Biochemist: The target is a DUF4440 domain-containing protein from Oxalobacteraceae, possibly just one domain of it, and the binder is a nanobody.

Target sequence: MRKSIKSFVTAIYLVTFAAMSPVMATDQNTDWEAQVRKADDAYWHDFNFSHSTALKAYLTSDVEFYHDLGGSIIGYEALAKVNAGMDDAKNRGRRMVVPETLRILPMRKGKDIYGALVMGEHDFFSTESGKVVKRTLRASFTHLMLLQDGAWKIARIYSYEHKPVTDTDK

Starting nanobody: QVQLVESGGGLVRPGGSLRLSCAASGSNFEGSAMGWYRQAPGKQRELVARITIDGRTNYADSVKGRFTISRDNAKNAVYLQMNSLKPEDTAVYYCNAFFVIGSPLDYWGQGTQVTVSS

A model of the two together, with the target as the first chain:
Amino acid sequence: MRKSIKSFVTAIYLVTFAAMSPVMATDQNTDWEAQVRKADDAYWHDFNFSHSTALKAYLTSDVEFYHDLGGSIIGYEALAKVNAGMDDAKNRGRRMVVPETLRILPMRKGKDIYGALVMGEHDFFSTESGKVVKRTLRASFTHLMLLQDGAWKIARIYSYEHKPVTDTDK
Amino acid sequence: QVQLVESGGGLVRPGGSLRLSCAASGSNFEGSAMGWYRQAPGKQRELVARITIDGRTNYADSVKGRFTISRDNAKNAVYLQMNSLKPEDTAVYYCNAFFVIGSPLDYWGQGTQVTVSS
């Protein structure tokens, strides 16, 4: 007569608590928002300090730029050609967000976040030898950002309500 | 940096025509909105016409239907065709470029005189 099954291994059940709870929708809000903010901050850092070719990493291939006084630039190749103008140090300024105006809003299709609107006000400054000299302009901005292949990228750039600085340059 | 040089000004009789040209040099003309402004003696400089980077135009009411702004990106040039000129069009005409990416900066030419008289 055969057998007894020997099976007295005490199985410690490791329950992987994949984040499948209903609370994940709330936590997803904070994770995606931080990712969007980080991507937008990185874009503006490279806009300010890097060769214009660095901006490719943050832009969709079909990016569109709209300026309330300057018109539009359609497509990455057209925008890249214009951005290359900033590589001349004499044309380089400095952009700074007005932090208290910044809003980040989700774009949803059903329950999924596919994009975000990043909007607020920002200031532009003239520079000399890489140093900020004078605030020249305040404007409103909006970015439509899309999640593409695990990266947040800017698909639409709106720059509007351009106002000369009138009260704070002293 | 954009440098602007106007040409084509002169003396013309009422009802006549002139074509102003503005040659731009420096990087990124294609990323600039372009315009023509004018200043008569004792007056403020005023907008005459603007053209955006994508070719949309805007005109002062006093010149609509008589003046036409255009641009040629291959030649880095902007033009103002002025027809049916009147004595009140007498002014120094200035080319303007507004760079729309990076630090928004205005660039101005030195101007060209237009005189409309008998």

Where is the site?

Structural biologist: It spans target helix residues such as F47, V82 and M86, strand residues including F65 and F124, and the L69–G71 loop. Numbering runs sequentially along each chain, without an antibody scheme. All structures and binding changes here are computed predictions, not observations.

Biochemist: How does D54S/G102D fare? In the binder's CDR2, D54 contacts target G71 and hydrogen-bonds to S72; in CDR3, G102 grazes target F47, M86 and F124.

Structural biologist: It ranks far worse, with no reliable pose. Losing aspartate's hydrogen bond or placing a charge among hydrophobic side chains could each be responsible.

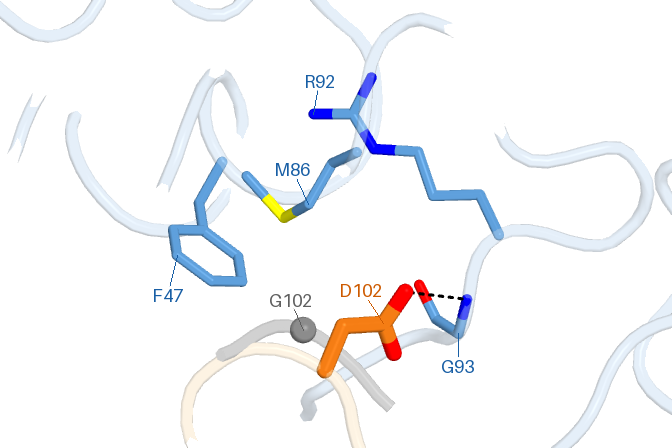
G102D is shown near target F47, M86, R92 and G93, with the old side chain gray, the new one orange and target residues blue. The close-ups each come from a single predicted structure, whose polar contacts are dashed; the text follows the consensus of the predictions, so the two can differ.

Biochemist: And A33R/Y107L? A33 in CDR1 brushes target L69 and G70, and Y107 in CDR3 brushes target N91.

Structural biologist: Predicted affinity falls sharply. R33 makes only the same faint contacts, and L107 makes no consistent ones. These small differences don't explain the drop.

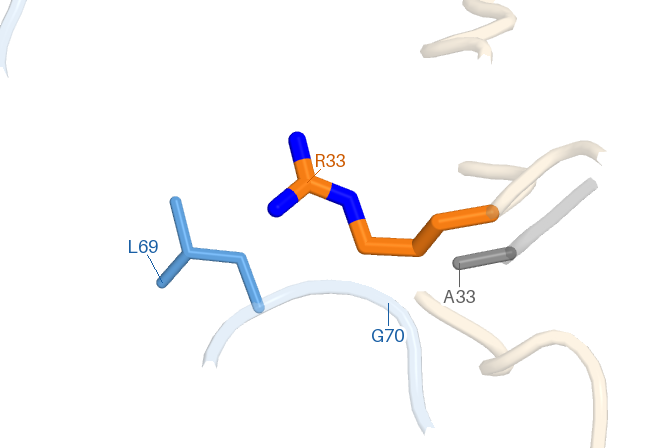
A33R is shown beside target L69 and G70.

Biochemist: What about E30Y/G31W in CDR1? E30 forms a salt bridge with target K81, while G31 lightly touches target V82.

Structural biologist: The pair is computed to be strongly unfavorable, and its placement is uncertain. Tyrosine cannot supply the negative charge, and tryptophan may crowd the target helix.

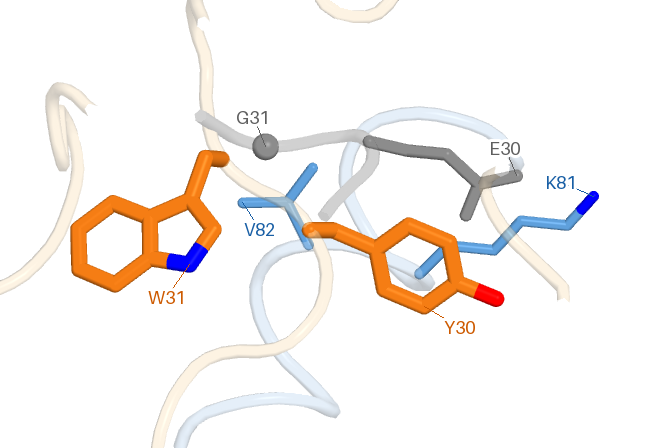
E30Y and G31W are shown with target K81 and V82.

Biochemist: Take I101L/S103P in CDR3. I101 sits against target F47, F65, V82, N83 and M86; S103 skims target N91–G93 and S126.

Structural biologist: Predicted binding is improved, making this the best design so far. L101 keeps those contacts except F47, and P103 rests on target G93, F124, F125 and T136. Binder D54 gains a hydrogen bond to the target's S72 backbone, although E30 loses its salt bridge. Proline may stiffen the loop while adding nonpolar contact, but neither substitution is isolated.

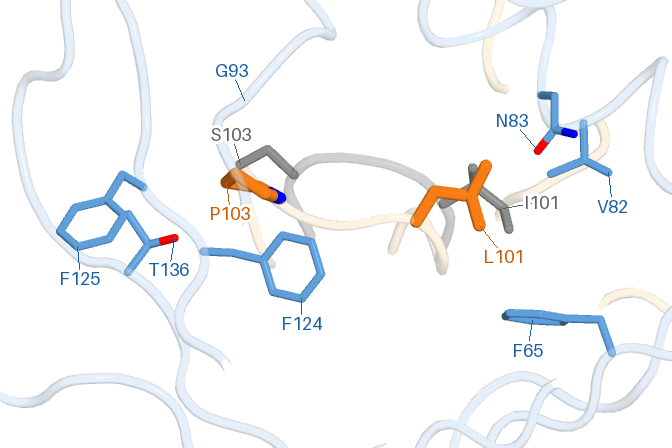
I101L and S103P are shown with target F65, V82, N83, G93, F124, F125 and T136.

Biochemist: On that background, what does S27P/T52H/Y107R do? S27 in CDR1 hydrogen-bonds to target N91, T52 in CDR2 lies against target G70 and G71, and Y107 has no stable contact.

Structural biologist: This candidate ranks much worse. P27 trades the hydrogen bond for contact with target D88, H52 still meets both glycines, and R107 grazes target N91. Binder D54 loses its packing against target S72, so the larger histidine may be disturbing CDR2.

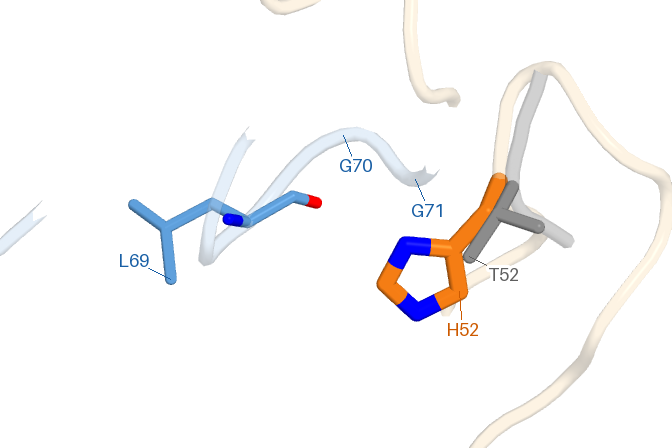
T52H is shown against target L69, G70 and G71.

Biochemist: How about D54T/P103T? D54 hydrogen-bonds to target S72 through its side chain and backbone, and P103 lies on target G93, F124, F125 and T136.

Structural biologist: Predicted binding is greatly reduced, and no dependable pose emerges. The threonines may replace neither aspartate's hydrogen bonding nor proline's shape, though their effects can't be separated.

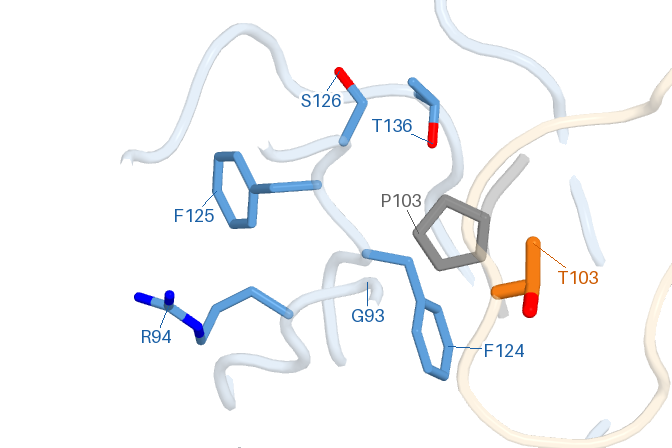
P103T is shown among target G93, R94, F124, F125, S126 and T136.

Biochemist: And S27P/R50K/L105F? S27 bonds to target N91, R50 in CDR2 hydrogen-bonds to the target's L69 backbone, and L105 in CDR3 has no regular partner.

Structural biologist: The combination is predicted to be harmless but no real gain, so it isn't kept. Both hydrogen bonds disappear, while P27 meets target G85 and D88 and F105 meets target T136. Either those bonds matter little or the new packing compensates.

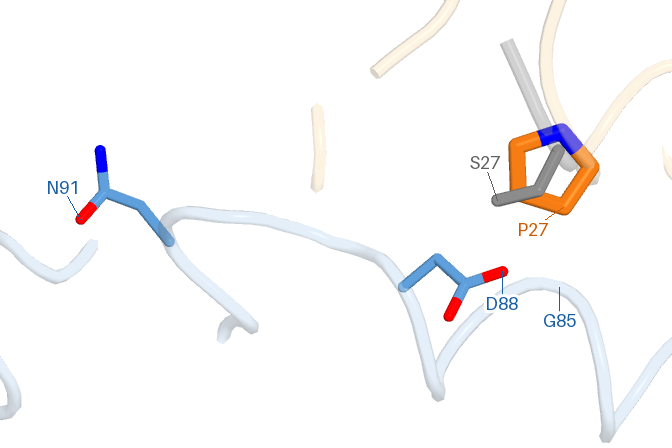
S27P is shown near target G85, D88 and N91.

Biochemist: What happens with T52R/L105D? T52 covers target G70 and G71, and L105 still lacks a consistent contact.

Structural biologist: Predicted affinity falls. R52 packs against only G70, and D105 finds no partner. Binder L101 gains a backbone hydrogen bond to target R95, but P103 loses target G93. Arginine may be too long to lie snugly against the glycine loop.

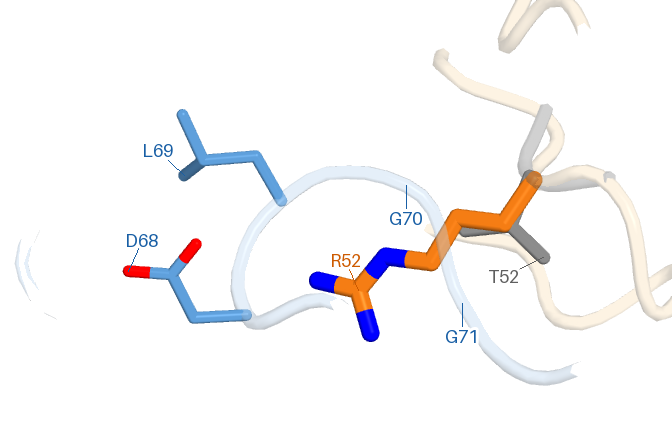
T52R is shown beside target D68, L69, G70 and G71.

Biochemist: Consider S27P/I53L. S27 bonds to target N91; I53 in CDR2 contacts target G70–I73, with a backbone-to-backbone hydrogen bond to G70.

Structural biologist: That is computed to be unfavorable. P27 only brushes target G85, and L53 keeps the backbone bond but loses its packing on target G71 and S72. Since S27P appeared in a neutral candidate, leucine is the likelier cause, perhaps because it branches farther from the backbone.

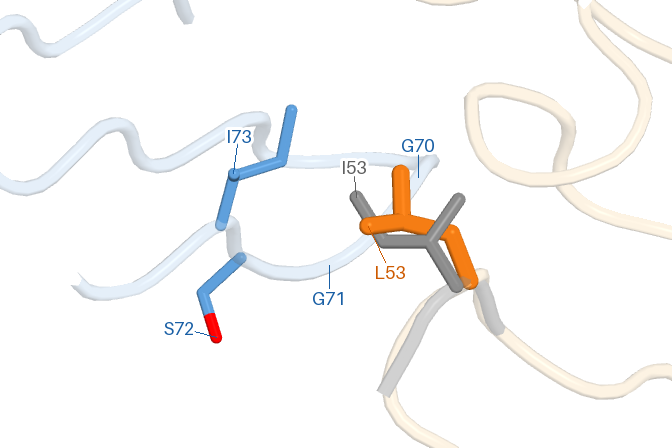
I53L is shown along target G70, G71, S72 and I73.

Biochemist: And I53V/P104S? I53 has those same contacts, while P104 in CDR3 has no lasting one.

Structural biologist: It ranks better and becomes the best design so far. V53 retains the bond to target G70 and packs against G71, while S104 grazes target L137. Binder F98 gains contact with target L69 and G70, and binder F99 with target V82. Valine's compact branching or serine's flexibility may let the loops settle closer.

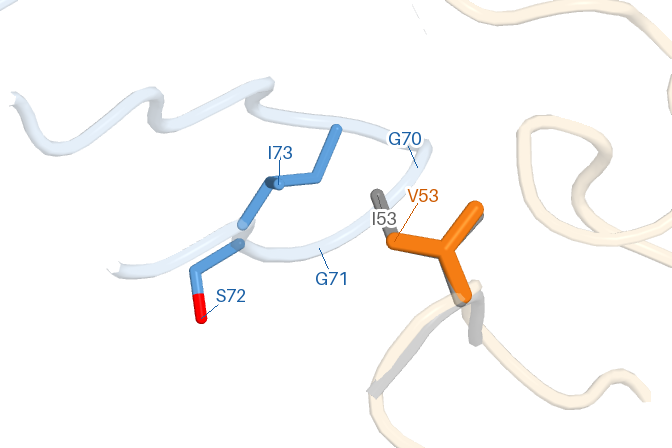
I53V is shown along target G70, G71, S72 and I73.

Biochemist: From there, what of V53I/L101K? V53 holds target G70 and G71, and L101 nestles among target F47, F65, V82, N83 and M86.

Structural biologist: This is predicted to be very harmful, leaving no trustworthy pose. Isoleucine worked at 53 earlier, so suspicion falls on lysine, whose charge would be costly to bury in a largely hydrophobic pocket.

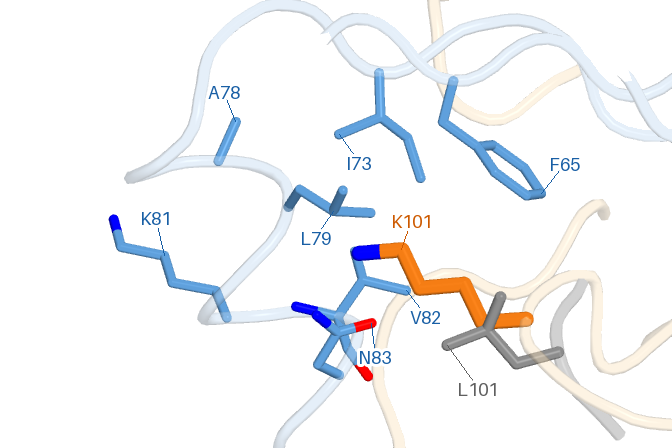
L101K is laid onto the earlier design's pose, near target F65, I73, L79, V82 and N83.

Biochemist: How does E30Q/G31I/L101W compare? E30 and G31 lightly touch target K81 and V82, respectively, and L101 occupies that pocket.

Structural biologist: Predicted binding is much reduced. Q30 makes a backbone hydrogen bond with target K81, and I31 still only grazes V82. W101 bonds to the target's V82 backbone and reaches G85 but loses F65 and N83. Binder V53 also loses its bond to target G70, suggesting that added bulk at 101 or 31 displaces the nanobody.

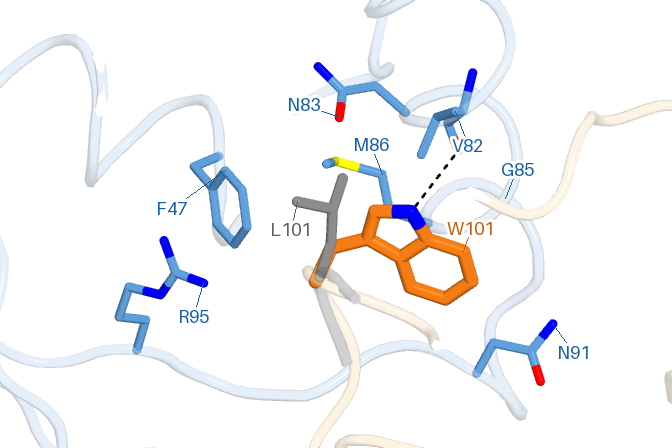
L101W is shown with target F47, V82, N83, G85, M86, N91 and R95.

Biochemist: What about S27F/G31L? S27 hydrogen-bonds to target N91, and G31 just reaches target V82.

Structural biologist: The candidate ranks far worse and has no convincing pose. Every larger residue tried at 31 accompanies a steep predicted loss, suggesting little room or a need for glycine's flexibility, though none came alone.

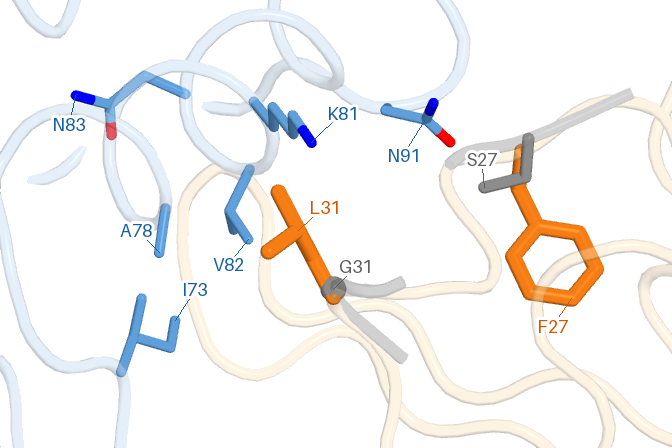
S27F and G31L are laid onto the earlier design's pose, near target K81, V82, N83 and N91.

Biochemist: And R56L/L101A/L105F? R56 in CDR2 brushes target S72, L101 fills its pocket, and L105 now leans on target L69 and L137.

Structural biologist: Predicted affinity falls steeply. L56 has no steady partner, F105 moves to target G93, and A101 packs against only target V82. Alanine probably leaves the pocket underfilled.

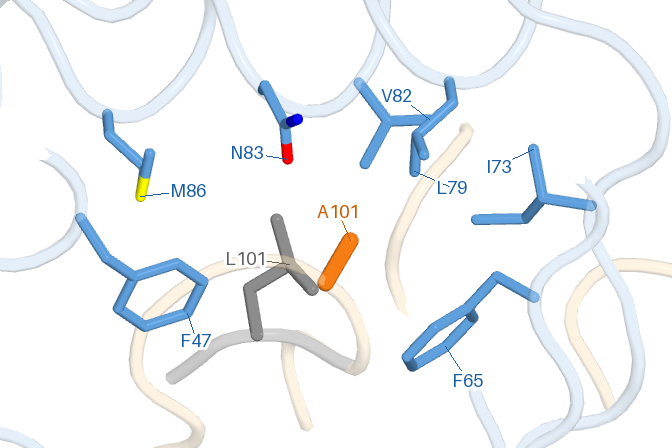
L101A is shown among target F47, F65, I73, L79, V82, N83 and M86.

Biochemist: What does S32M/G102V/L105S do? S32 in CDR1 has no stable contact, G102 skims target N91 and F124, and L105 rests on target L69 and L137.

Structural biologist: The set is computed to be favorable and is kept. V102 packs against target F47, R92, G93 and R94, S105 brushes target S126, and M32 stays without a partner. The pose shifts: binder E30 regains its salt bridge and L101 reaches target I73, while S27 loses its hydrogen bond. Valine plausibly fills a space that glycine left empty and aspartate suited poorly, but it can't take sole credit.

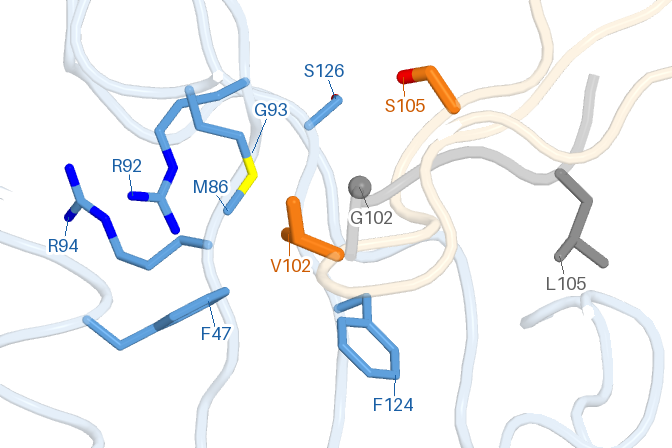
G102V and L105S are shown with target F47, M86, R92, G93, R94, F124 and S126.

Biochemist: Which design is best overall?

Structural biologist: That one, carrying S32M/I53V/I101L/G102V/S103P/P104S/L105S. It ranks far better than the start, with a confidently predicted interface.

Final nanobody: QVQLVESGGGLVRPGGSLRLSCAASGSNFEGMAMGWYRQAPGKQRELVARITVDGRTNYADSVKGRFTISRDNAKNAVYLQMNSLKPEDTAVYYCNAFFVLVPSSDYWGQGTQVTVSS

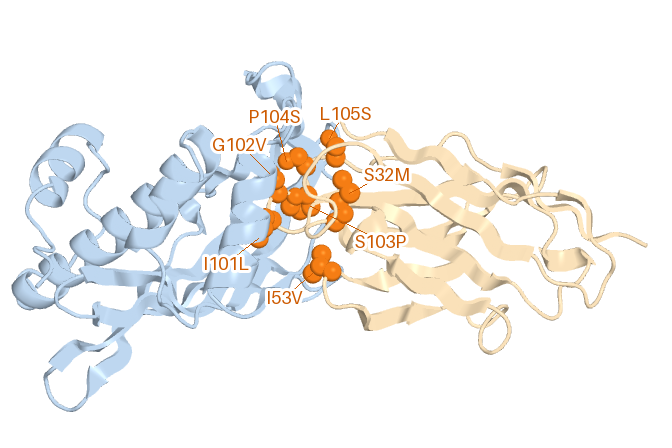
The whole final complex is shown with the target pale blue, the binder pale orange and side chains that differ from the start as orange spheres.

Biochemist: So what does this target want from a binder?

Structural biologist: The predictions favor a hydrophobic CDR3 core. Binder F98 and V100 cover target H67 and G70, a medium aliphatic residue at 101 fills the pocket around target F47, F65, V82 and M86, and V102 packs alongside. Binder P103 meets target F124 and L137, while S104 hydrogen-bonds to target F125 and T136.

In CDR2, they favor compact, beta-branched residues at 52 and 53 against the target's glycine loop, preserving the backbone bond to G70, plus aspartate at 54 for target S72. In CDR1, the best design keeps G31 and pairs E30 with target K81, although that salt bridge comes and goes.

They argue against charge at binder 101 or 102, a very small or very large residue at 101, bulk at 31 or 52, and replacing D54. Because substitutions always came in groups, each of these preferences remains an inference.